# Designing a minibinder for a bacterial IS200/IS605 family transposase

Target sequence: MPQSLSLLLVHVVFSTKERYPFLNENVREPLYAYMAAAVRNAGCECYRIGGVADHVHLAIRLSRTTSVSELIELLKTSSSKWLKEQSIKKFAWQRGYAVFSVGPDDRDALLTYIDSQAEHHRKISFQDEFRAFLTRYGIAFDERYVWD

Starting binder sequence: QRPLLPMDDEMLRIFMQYRDAARRYEELYDRQRRGEGDYDEELFQLYVRLTALFRQFEAALARHRARQ

Here is the predicted structure of the unmutated complex.
Amino acid sequence: MPQSLSLLLVHVVFSTKERYPFLNENVREPLYAYMAAAVRNAGCECYRIGGVADHVHLAIRLSRTTSVSELIELLKTSSSKWLKEQSIKKFAWQRGYAVFSVGPDDRDALLTYIDSQAEHHRKISFQDEFRAFLTRYGIAFDERYVWD
Amino acid sequence: QRPLLPMDDEMLRIFMQYRDAARRYEELYDRQRRGEGDYDEELFQLYVRLTALFRQFEAALARHRARQ
């Protein structure tokens, strides 16, 4: 029998109520660990969680038995309770969420994209990264074509 | 130091596409940081495109070097 290959990879985004910046830097890593455990306990795989003060991004491989809406409801309900216990008494998520399917060839790009969304992780522009590559590999380029 | 490799036409074309995509990405990223909209789908699509263009440039570079 041929092997079946399936990967239900999604990029999930949701925000705090009215984008209020509830998620200070000290709470983010514990929150992400809490949510990753909740994803795993729901039978899904969590590849990455990241974000900023007012929203989160998740890269998740869905199980065949858990709908994305049920997973997100679980994550929002449990994390809101947990955050209130961490002294963020007025914490609330905004209603709604965004979910995008992601092809398997784009998984690594999704993980690095999520990492780049954190305020403290983005260090240099794409143009500067490409310029550094050209320099490292001894490739000539003409400034007339490159920058504004 | 001395012998810089010039880009051939294929490499330059890919580079120009990368430049244009990178400008759009940085514009939307900055707007989102300022709270001027939600661009996560477009930012991710641009991120994937930038990654693919870089791989295409690496492949074009390898072909160019093989002809030297």

Every structure and binding outcome here comes from computation rather than measurement.

## p.Tyr29Glu/p.Phe54Met

Would p.Tyr29Glu/p.Phe54Met be a step backward for the starting binder?

Result: No, the prediction is more like standing still. The starting design remains the reference, the best so far.

Met54, in the binder's second helix, covers target Phe130 and Phe133 as phenylalanine did, suggesting that a flexible hydrophobic chain can replace the ring. In the first helix, Tyr29 only grazes target Gln117, and Glu29 has no lasting partner. Binder Tyr25 and Tyr47 lose hydrogen bonds at little apparent cost.

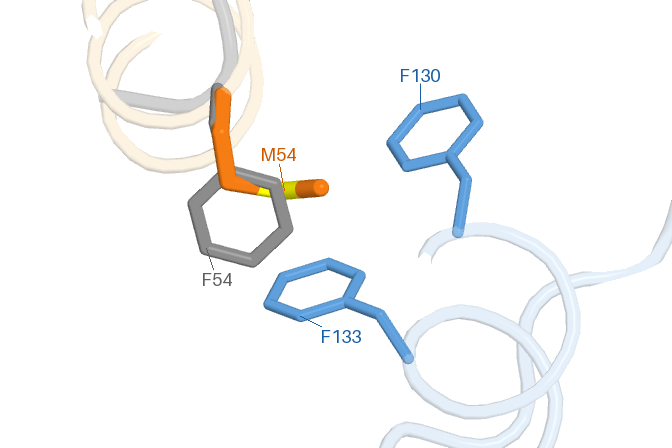
The p.Phe54Met swap beside target Phe130 and Phe133, with the old side chain gray, the new one orange and target residues blue. In every panel, a dashed line is a polar contact in that particular model; only those that persist from model to model count as bonds in the text.

## p.Asp40His

Does p.Asp40His make the binder stick better to the target?

Result: Yes, it improves predicted binding, and this variant becomes the reference.

Asp40, in the second helix, hydrogen-bonds to target Tyr113. Histidine instead rests against Val13 on a target strand. A largely neutral ring probably suits that nonpolar surface better than a carboxylate, which is costly to pull out of water. The gain comes even though binder Tyr25 loses its hydrogen bond to target Gln117.

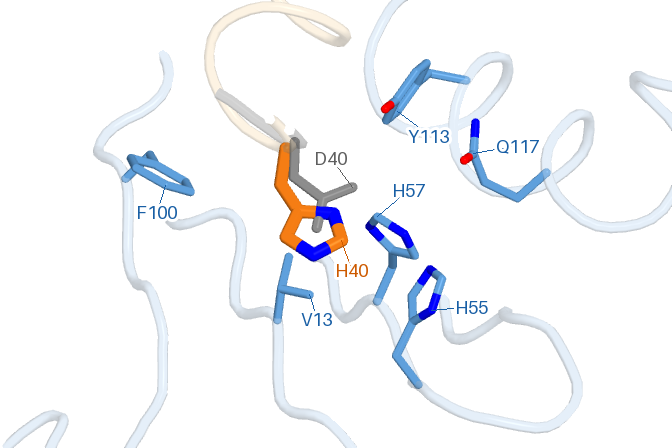
The p.Asp40His swap amid target Val13, His55, His57, Phe100, Tyr113 and Gln117.

## p.Tyr47Phe

Is p.Tyr47Phe likely to be harmful to binding?

Result: No, it is predicted to be neutral, so the reference stands.

Either ring at this second-helix position lies against target Thr112, Tyr113 and Phe126. The swap removes only a hydroxyl, which appears dispensable.

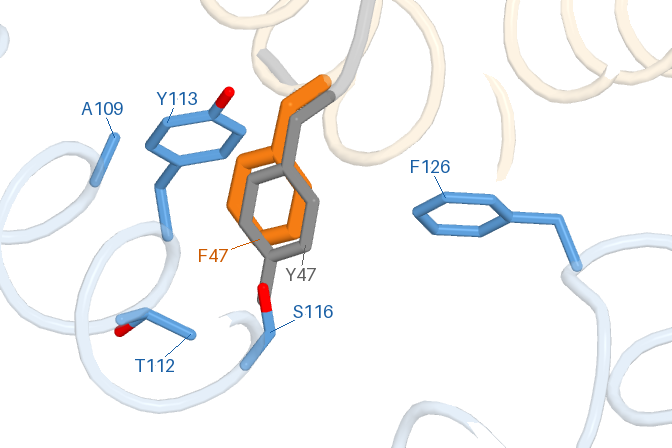
The p.Tyr47Phe swap with target Ala109, Thr112, Tyr113, Ser116 and Phe126.

## p.Leu5Met/p.Phe15Trp/p.Glu41Leu

Would p.Leu5Met/p.Phe15Trp/p.Glu41Leu set this binder back?

Result: No, modelled binding holds about level, and the swaps are not kept.

Position 5, in the binder's opening loop, hydrogen-bonds to target Gly138 and Ala140 backbone to backbone. Methionine preserves this and also touches Ile139. In the first helix, Trp15 keeps target Phe130 and Tyr145 but trades Leu134 and Trp147 for Val146. Leu41, in the second helix, meets target Phe100 as glutamate did. The extra hydrophobic bulk seems mostly to rearrange the packing.

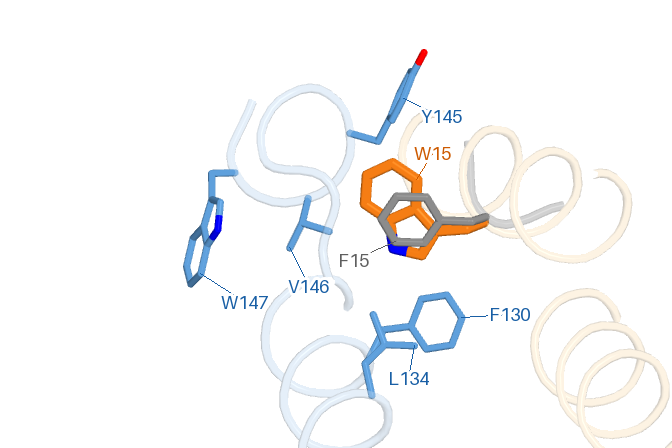
The p.Phe15Trp swap near target Phe130, Leu134, Tyr145, Val146 and Trp147.

## p.Leu4Met/p.Leu5Val/p.Phe15Tyr/p.Tyr29Asn

Does p.Leu4Met/p.Leu5Val/p.Phe15Tyr/p.Tyr29Asn give the binder a better grip?

Result: No, predicted binding stays roughly where it was, as does the reference.

In the opening loop, Met4 adds target Ile139 to leucine's contacts, and Val5 retains the backbone pairing. Tyr15 stays on target Phe130, Leu134 and Tyr145, exchanging Trp147 for Val146. Asn29 gives up tyrosine's contact with target His121. These changes may be minor, or they may cancel.

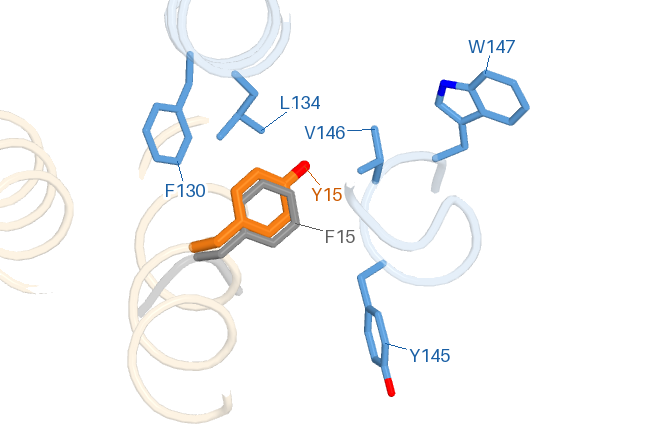
The p.Phe15Tyr swap with target Phe130, Leu134, Tyr145, Val146 and Trp147.

## p.Tyr25Val/p.Tyr29Arg/p.Tyr47Phe

Is p.Tyr25Val/p.Tyr29Arg/p.Tyr47Phe likely to hurt binding?

Result: Yes, it is predicted to be harmful, and the reference is unchanged.

Tyr25, in the first helix, leans on target Phe126, which the shorter valine no longer reaches. Arg29 leaves target His121 and only brushes Ser116, while Phe47 loses Thr112. Since p.Tyr47Phe is neutral alone and position 29 has tolerated other swaps, the missing ring at 25 is the leading suspect.

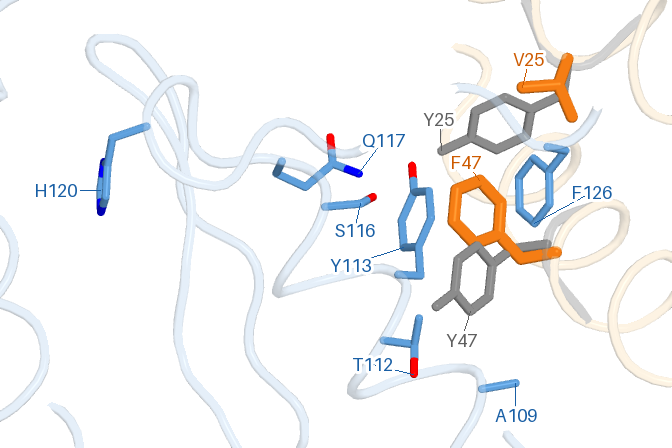
The p.Tyr47Phe/p.Tyr25Val swaps among target residues including Thr112, Tyr113, Gln117 and Phe126.

## p.Glu26Leu/p.Glu41Ala/p.Phe44Leu/p.Tyr47Lys

Would p.Glu26Leu/p.Glu41Ala/p.Phe44Leu/p.Tyr47Lys be a step backward?

Result: Yes, predicted binding worsens sharply, and the variant is dropped.

No reliable bound structure emerges, so only the old contacts offer clues. In the reference's second helix, Phe44 sits on target Val102, Leu110 and Tyr113, beside binder Tyr47. Removing both rings and bringing a charge to this hydrophobic patch could well be costly. Glu41, against target Phe100, and Glu26, near Ser125 and Phe126, also change, so the cause remains open.

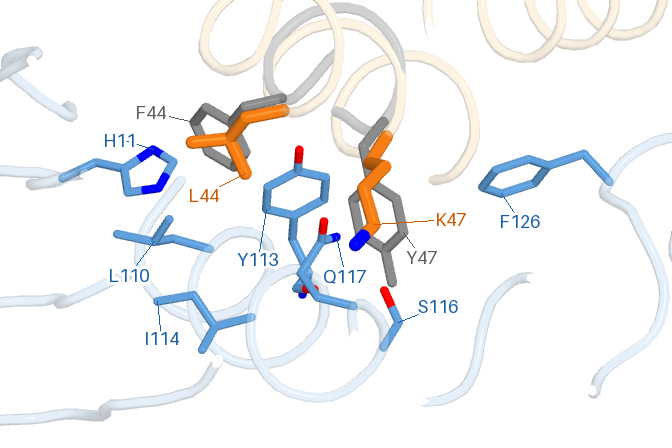
The p.Tyr47Lys/p.Phe44Leu swaps laid onto the earlier design's pose, near target residues including Leu110, Tyr113 and Phe126.

## p.Phe44Trp/p.Tyr47Phe

Does p.Phe44Trp/p.Tyr47Phe help the binder hold the target?

Result: Yes, computed binding improves, and both swaps enter the reference.

Trp44 keeps phenylalanine's partners and extends to target His11, Phe100 and Ala109, bridging strands and a helix. Phe47 retains its packing and adds target Ala109. Because p.Tyr47Phe alone is neutral on the same reference, tryptophan probably drives the gain, its double ring filling space that phenylalanine leaves empty.

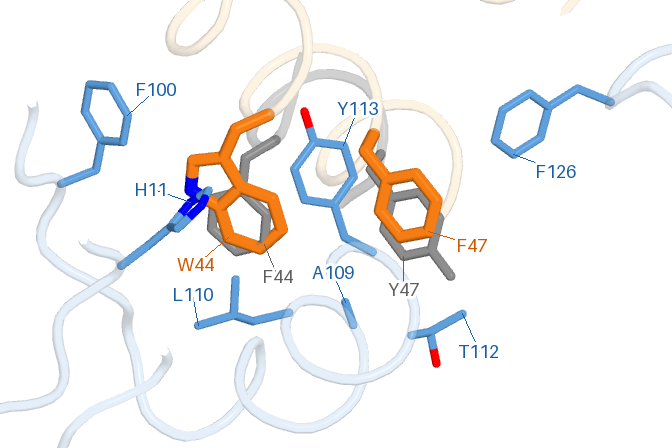
The p.Phe44Trp/p.Tyr47Phe swaps against target His11, Phe100, Ala109, Leu110, Thr112, Tyr113 and Phe126.

## p.Pro6Val/p.Glu26Met/p.Trp44Tyr/p.Arg65Phe

Is p.Pro6Val/p.Glu26Met/p.Trp44Tyr/p.Arg65Phe likely to harm binding?

Result: Yes, the predicted harm is large, and the reference stands.

The variant cannot be placed on the target with confidence. Tyrosine has less surface than Trp44 and brings a hydroxyl to a mostly nonpolar pocket. Phenylalanine cannot make the hydrogen bond from Arg65, late in the second helix, to target Tyr137's backbone. Pro6 and Glu26 touch the target only lightly, though proline may stiffen the opening loop. Any of these could contribute.

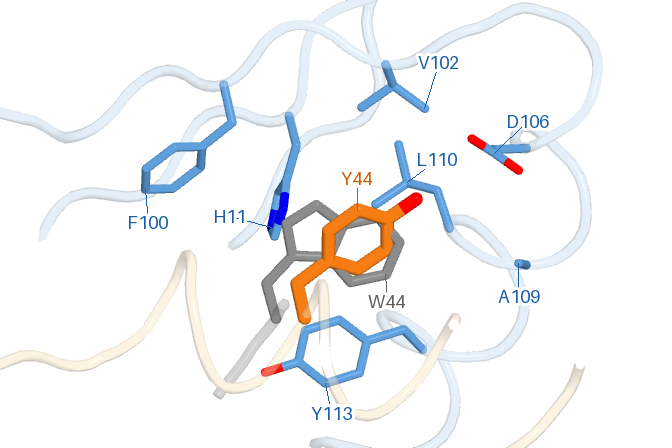
The p.Trp44Tyr swap amid target His11, Phe100, Val102, Asp106, Ala109, Leu110 and Tyr113.

## p.Leu4Ile/p.Phe15Tyr/p.Phe54Asp/p.Glu58Asp

Would p.Leu4Ile/p.Phe15Tyr/p.Phe54Asp/p.Glu58Asp move this binder backward?

Result: Yes, modelled binding falls steeply, and none of the swaps is kept.

Again the bound arrangement is uncertain. Asp54 is the likeliest cause, putting a charge where phenylalanine meets target Phe130 and Phe133 and where uncharged methionine is tolerated. Tyr15 has appeared without harm, Ile4 is a conservative swap, and Glu58 only skims target Phe133.

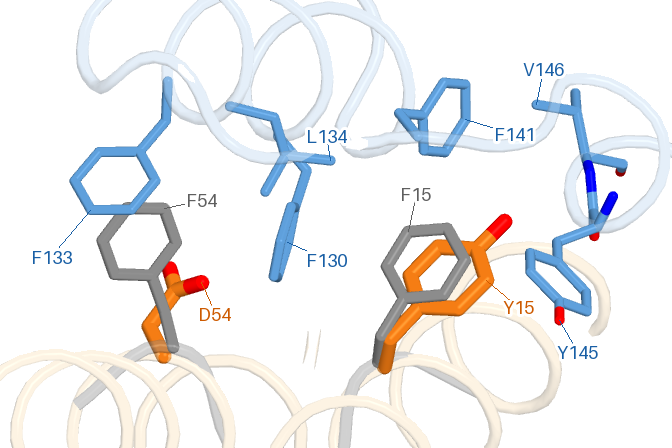
The p.Phe15Tyr/p.Phe54Asp swaps laid onto the earlier design's pose, beside target residues including Phe130, Phe133 and Tyr145.

## p.Leu5Ile/p.Phe47Leu

Does p.Leu5Ile/p.Phe47Leu make the binder stick better?

Result: No, it makes predicted binding much worse, so the reference stays.

There is no trustworthy pose to inspect. Position 5 has accepted methionine and valine, which points toward Leu47. Although hydrophobic, leucine lacks the broad, flat face that Phe47 presents to target Ala109, Thr112, Tyr113 and Phe126.

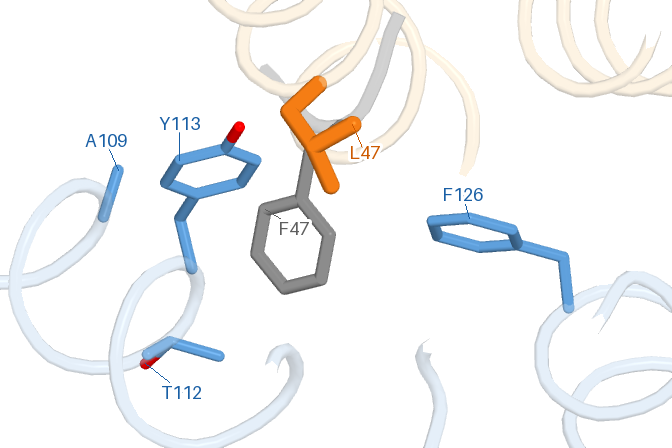
The p.Phe47Leu swap beside target Ala109, Thr112, Tyr113 and Phe126.

## p.Leu4Lys/p.His40Ala/p.Trp44Phe/p.Val48Ile

Is p.Leu4Lys/p.His40Ala/p.Trp44Phe/p.Val48Ile likely to be harmful?

Result: Yes, it is predicted to be very harmful, and it is set aside.

Phe44 loses tryptophan's reach to target His11, Phe100 and Ala109. Ala40 touches target Val13 and Phe100 but leaves His55, and binder Asp38 loses a salt bridge to target Arg19. Lys4 keeps leucine's partners, while Ile48 sits more firmly on target Asp106. Shrinking the side chains at both positions that brought earlier gains plausibly explains the drop.

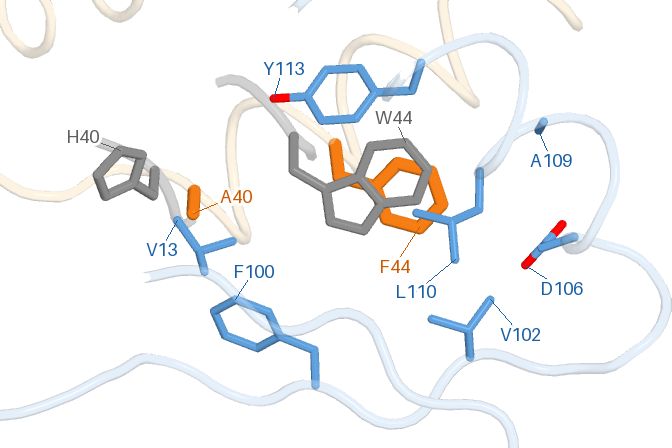
The p.Trp44Phe/p.His40Ala swaps with target residues including Val13, Phe100, Val102, Leu110 and Tyr113.

## p.Tyr25Phe/p.Phe54Ile

Would p.Tyr25Phe/p.Phe54Ile be a step backward?

Result: No, predicted binding hardly moves, and the reference is retained.

Phe25 lies on target Tyr113 and Phe126 just as tyrosine does, so the ring seems to matter more than the hydroxyl. Ile54 holds target Phe130 but lets go of Phe133. New packing of binder Ala22 and Glu26 on target Phe126 may compensate.

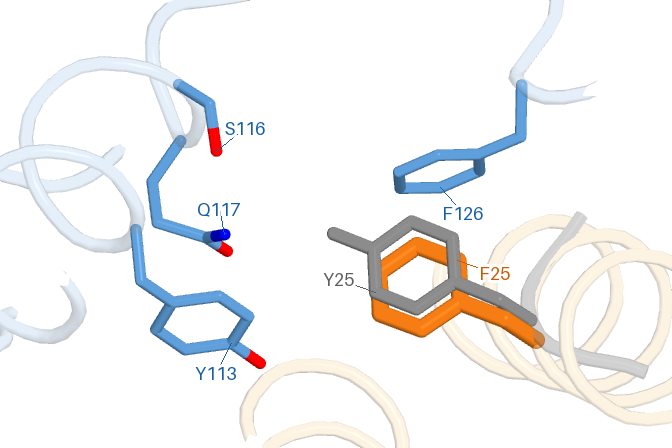
The p.Tyr25Phe swap near target Tyr113, Ser116, Gln117 and Phe126.

## p.Phe15Leu/p.Ala22Leu/p.Leu50Trp

Does p.Phe15Leu/p.Ala22Leu/p.Leu50Trp tighten the binder's hold?

Result: No, it weakens computed binding, and the swaps are discarded.

Leu50, in the second helix, rests on target Phe126. Tryptophan loses that contact and merely grazes Glu129, perhaps because it is too large to fit. In the first helix, Leu22 presses on Phe126 where alanine hardly reaches, and Leu15 keeps target Phe130 and Phe141 but trades Tyr145 for Val146. Crowding near Phe126 and the lost ring at 15 are both possible causes.

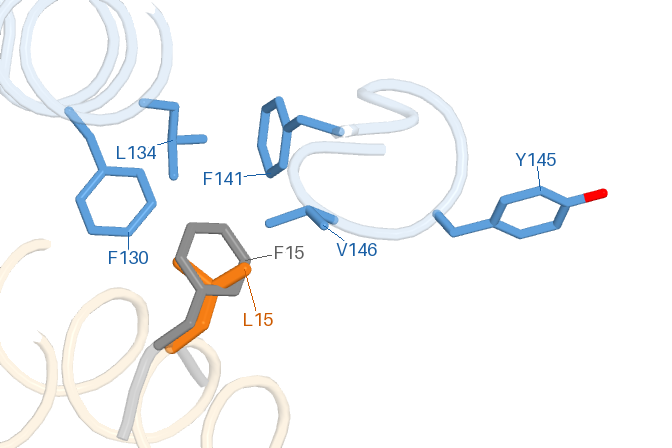
The p.Phe15Leu swap among target Phe130, Leu134, Phe141, Tyr145 and Val146.

## p.Met16Phe/p.Arg19Met/p.Leu50Phe

Is p.Met16Phe/p.Arg19Met/p.Leu50Phe likely to damage binding?

Result: No, it is predicted to be beneficial, and all three swaps join the reference.

Binder Arg19, in the first helix, touches target Val146 and hydrogen-bonds to Tyr145's backbone. Methionine instead settles against target Gln127, Phe130 and Arg131, possibly helped by having no positive charge to repel Arg131. Phe16 and Phe50 keep their predecessors' partners, target Tyr145 and Phe126 respectively, now with ring meeting ring. Binder Arg55 also gains a salt bridge to target Asp106. No swap can be credited alone.

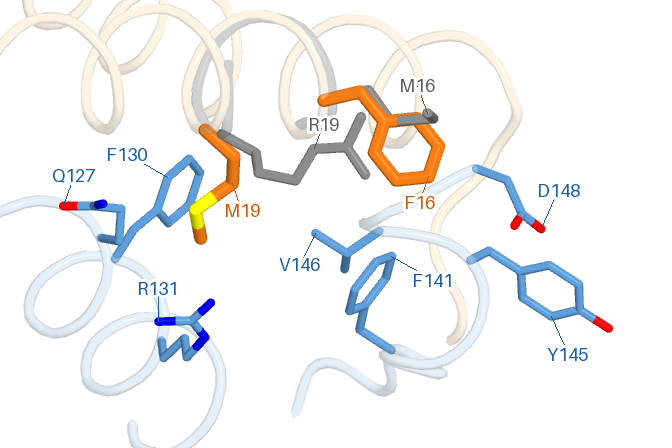
The p.Arg19Met/p.Met16Phe swaps with target residues including Gln127, Phe130, Arg131, Tyr145 and Val146.

## p.Leu12Asn/p.Tyr25Phe/p.Glu41Arg/p.Thr51Phe

Would p.Leu12Asn/p.Tyr25Phe/p.Glu41Arg/p.Thr51Phe set the binder back?

Result: No, it is a predicted step forward and becomes the reference.

Thr51, in the second helix, scarcely reaches target Ala109, whereas phenylalanine spreads over Asp108, Ala109 and Thr112. That added surface is a plausible source of the gain, though it is not tested alone. Phe25 keeps its packing but gives up a hydrogen bond to target Gln117. Arg41 stays on target Phe100, where a positive charge could favor the ring's face. Neither residue at 12 steadily touches the target.

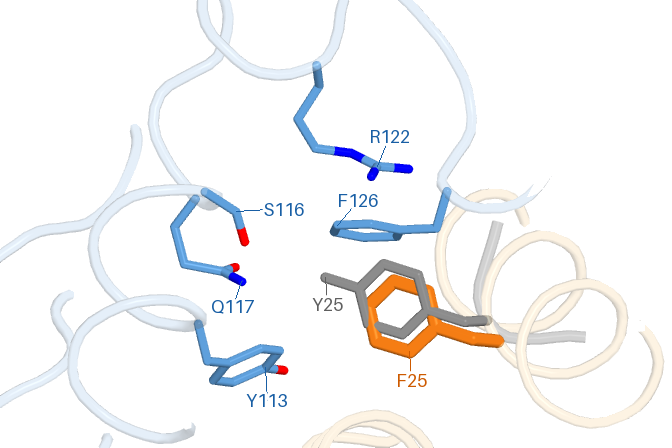
The p.Tyr25Phe swap beside target Tyr113, Ser116, Gln117, Arg122 and Phe126.

## p.Leu5Phe/p.Arg41Phe

Does p.Leu5Phe/p.Arg41Phe make the binder stick better?

Result: No, predicted binding worsens, and the reference holds.

Phe5 preserves the backbone pairing with target Gly138 and Ala140 and adds packing on Ile139. Phe41 meets target Phe100 as arginine does. These contacts do not explain the decline.

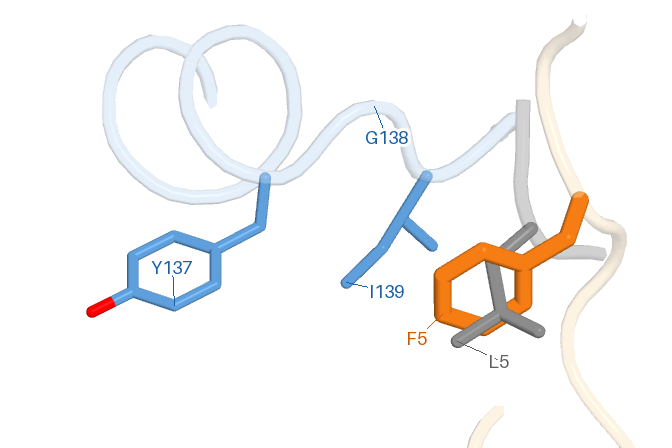
The p.Leu5Phe swap next to target Tyr137, Gly138 and Ile139.

## p.Phe16Leu/p.Ala22Glu/p.Phe47Met

Is p.Phe16Leu/p.Ala22Glu/p.Phe47Met likely to be harmful to binding?

Result: Yes, the predicted loss is large, and the variant is not kept.

Leu16 shifts from target Val146 and Trp147 to Tyr145. Glu22 hydrogen-bonds to target Gln127 but brings a charge against Phe126, and binder Glu26 loses its hydrogen bond to that residue's backbone. Met47 touches the same residues as phenylalanine, so any cost there may lie in the quality of the fit. Every variant lacking a ring at 47 fares far worse, though always alongside other swaps.

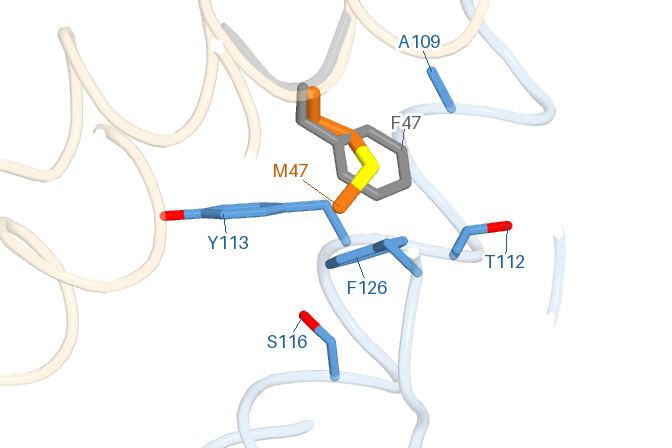
The p.Phe47Met swap amid target Ala109, Thr112, Tyr113, Ser116 and Phe126.

## The best design

The best design is the reference reached with p.Leu12Asn/p.Tyr25Phe/p.Glu41Arg/p.Thr51Phe. It also carries p.Met16Phe/p.Arg19Met/p.Asp40His/p.Phe44Trp/p.Tyr47Phe/p.Leu50Phe. It is predicted to bind far better than the starting binder, with a confidently modelled interface.

Final binder sequence: QRPLLPMDDEMNRIFFQYMDAARRFEELYDRQRRGEGDYHRELWQLFVRFFALFRQFEAALARHRARQ

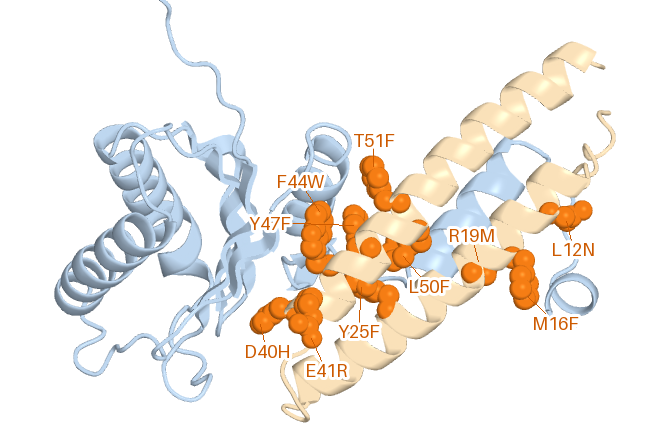
The final complex, with the target pale blue, the binder pale orange and side chains that differ from the start as orange spheres.

## What this target wants from a binder

The predictions favor a broad aromatic face. The clearest preferences are histidine at binder position 40, against target Val13 and His55, and tryptophan at 44, reaching from His11 and Phe100 to Leu110 and Tyr113. Rings at binder 25 and 47 cover target Tyr113 and Phe126 and appear not to need hydroxyls.

Target Phe130 and its neighbors favor an aromatic residue at binder 15 and a hydrophobic one at 54, backed by binder Phe57 and Leu61. The binder's opening loop pairs with target Gly138 and Ala140 through its backbone. Phenylalanines at binder 16, 50 and 51, methionine at 19 and arginine at 41 are favored only as parts of combined swaps.

The predictions, mostly from grouped swaps, argue against shrinking Trp44, removing the ring at 25 or 47, placing a charge at 47 or 54, and enlarging Ala22 or putting tryptophan at 50 beside target Phe126. Added bulk seems to help where there is room to fill, and more contacts alone do not ensure better predicted binding.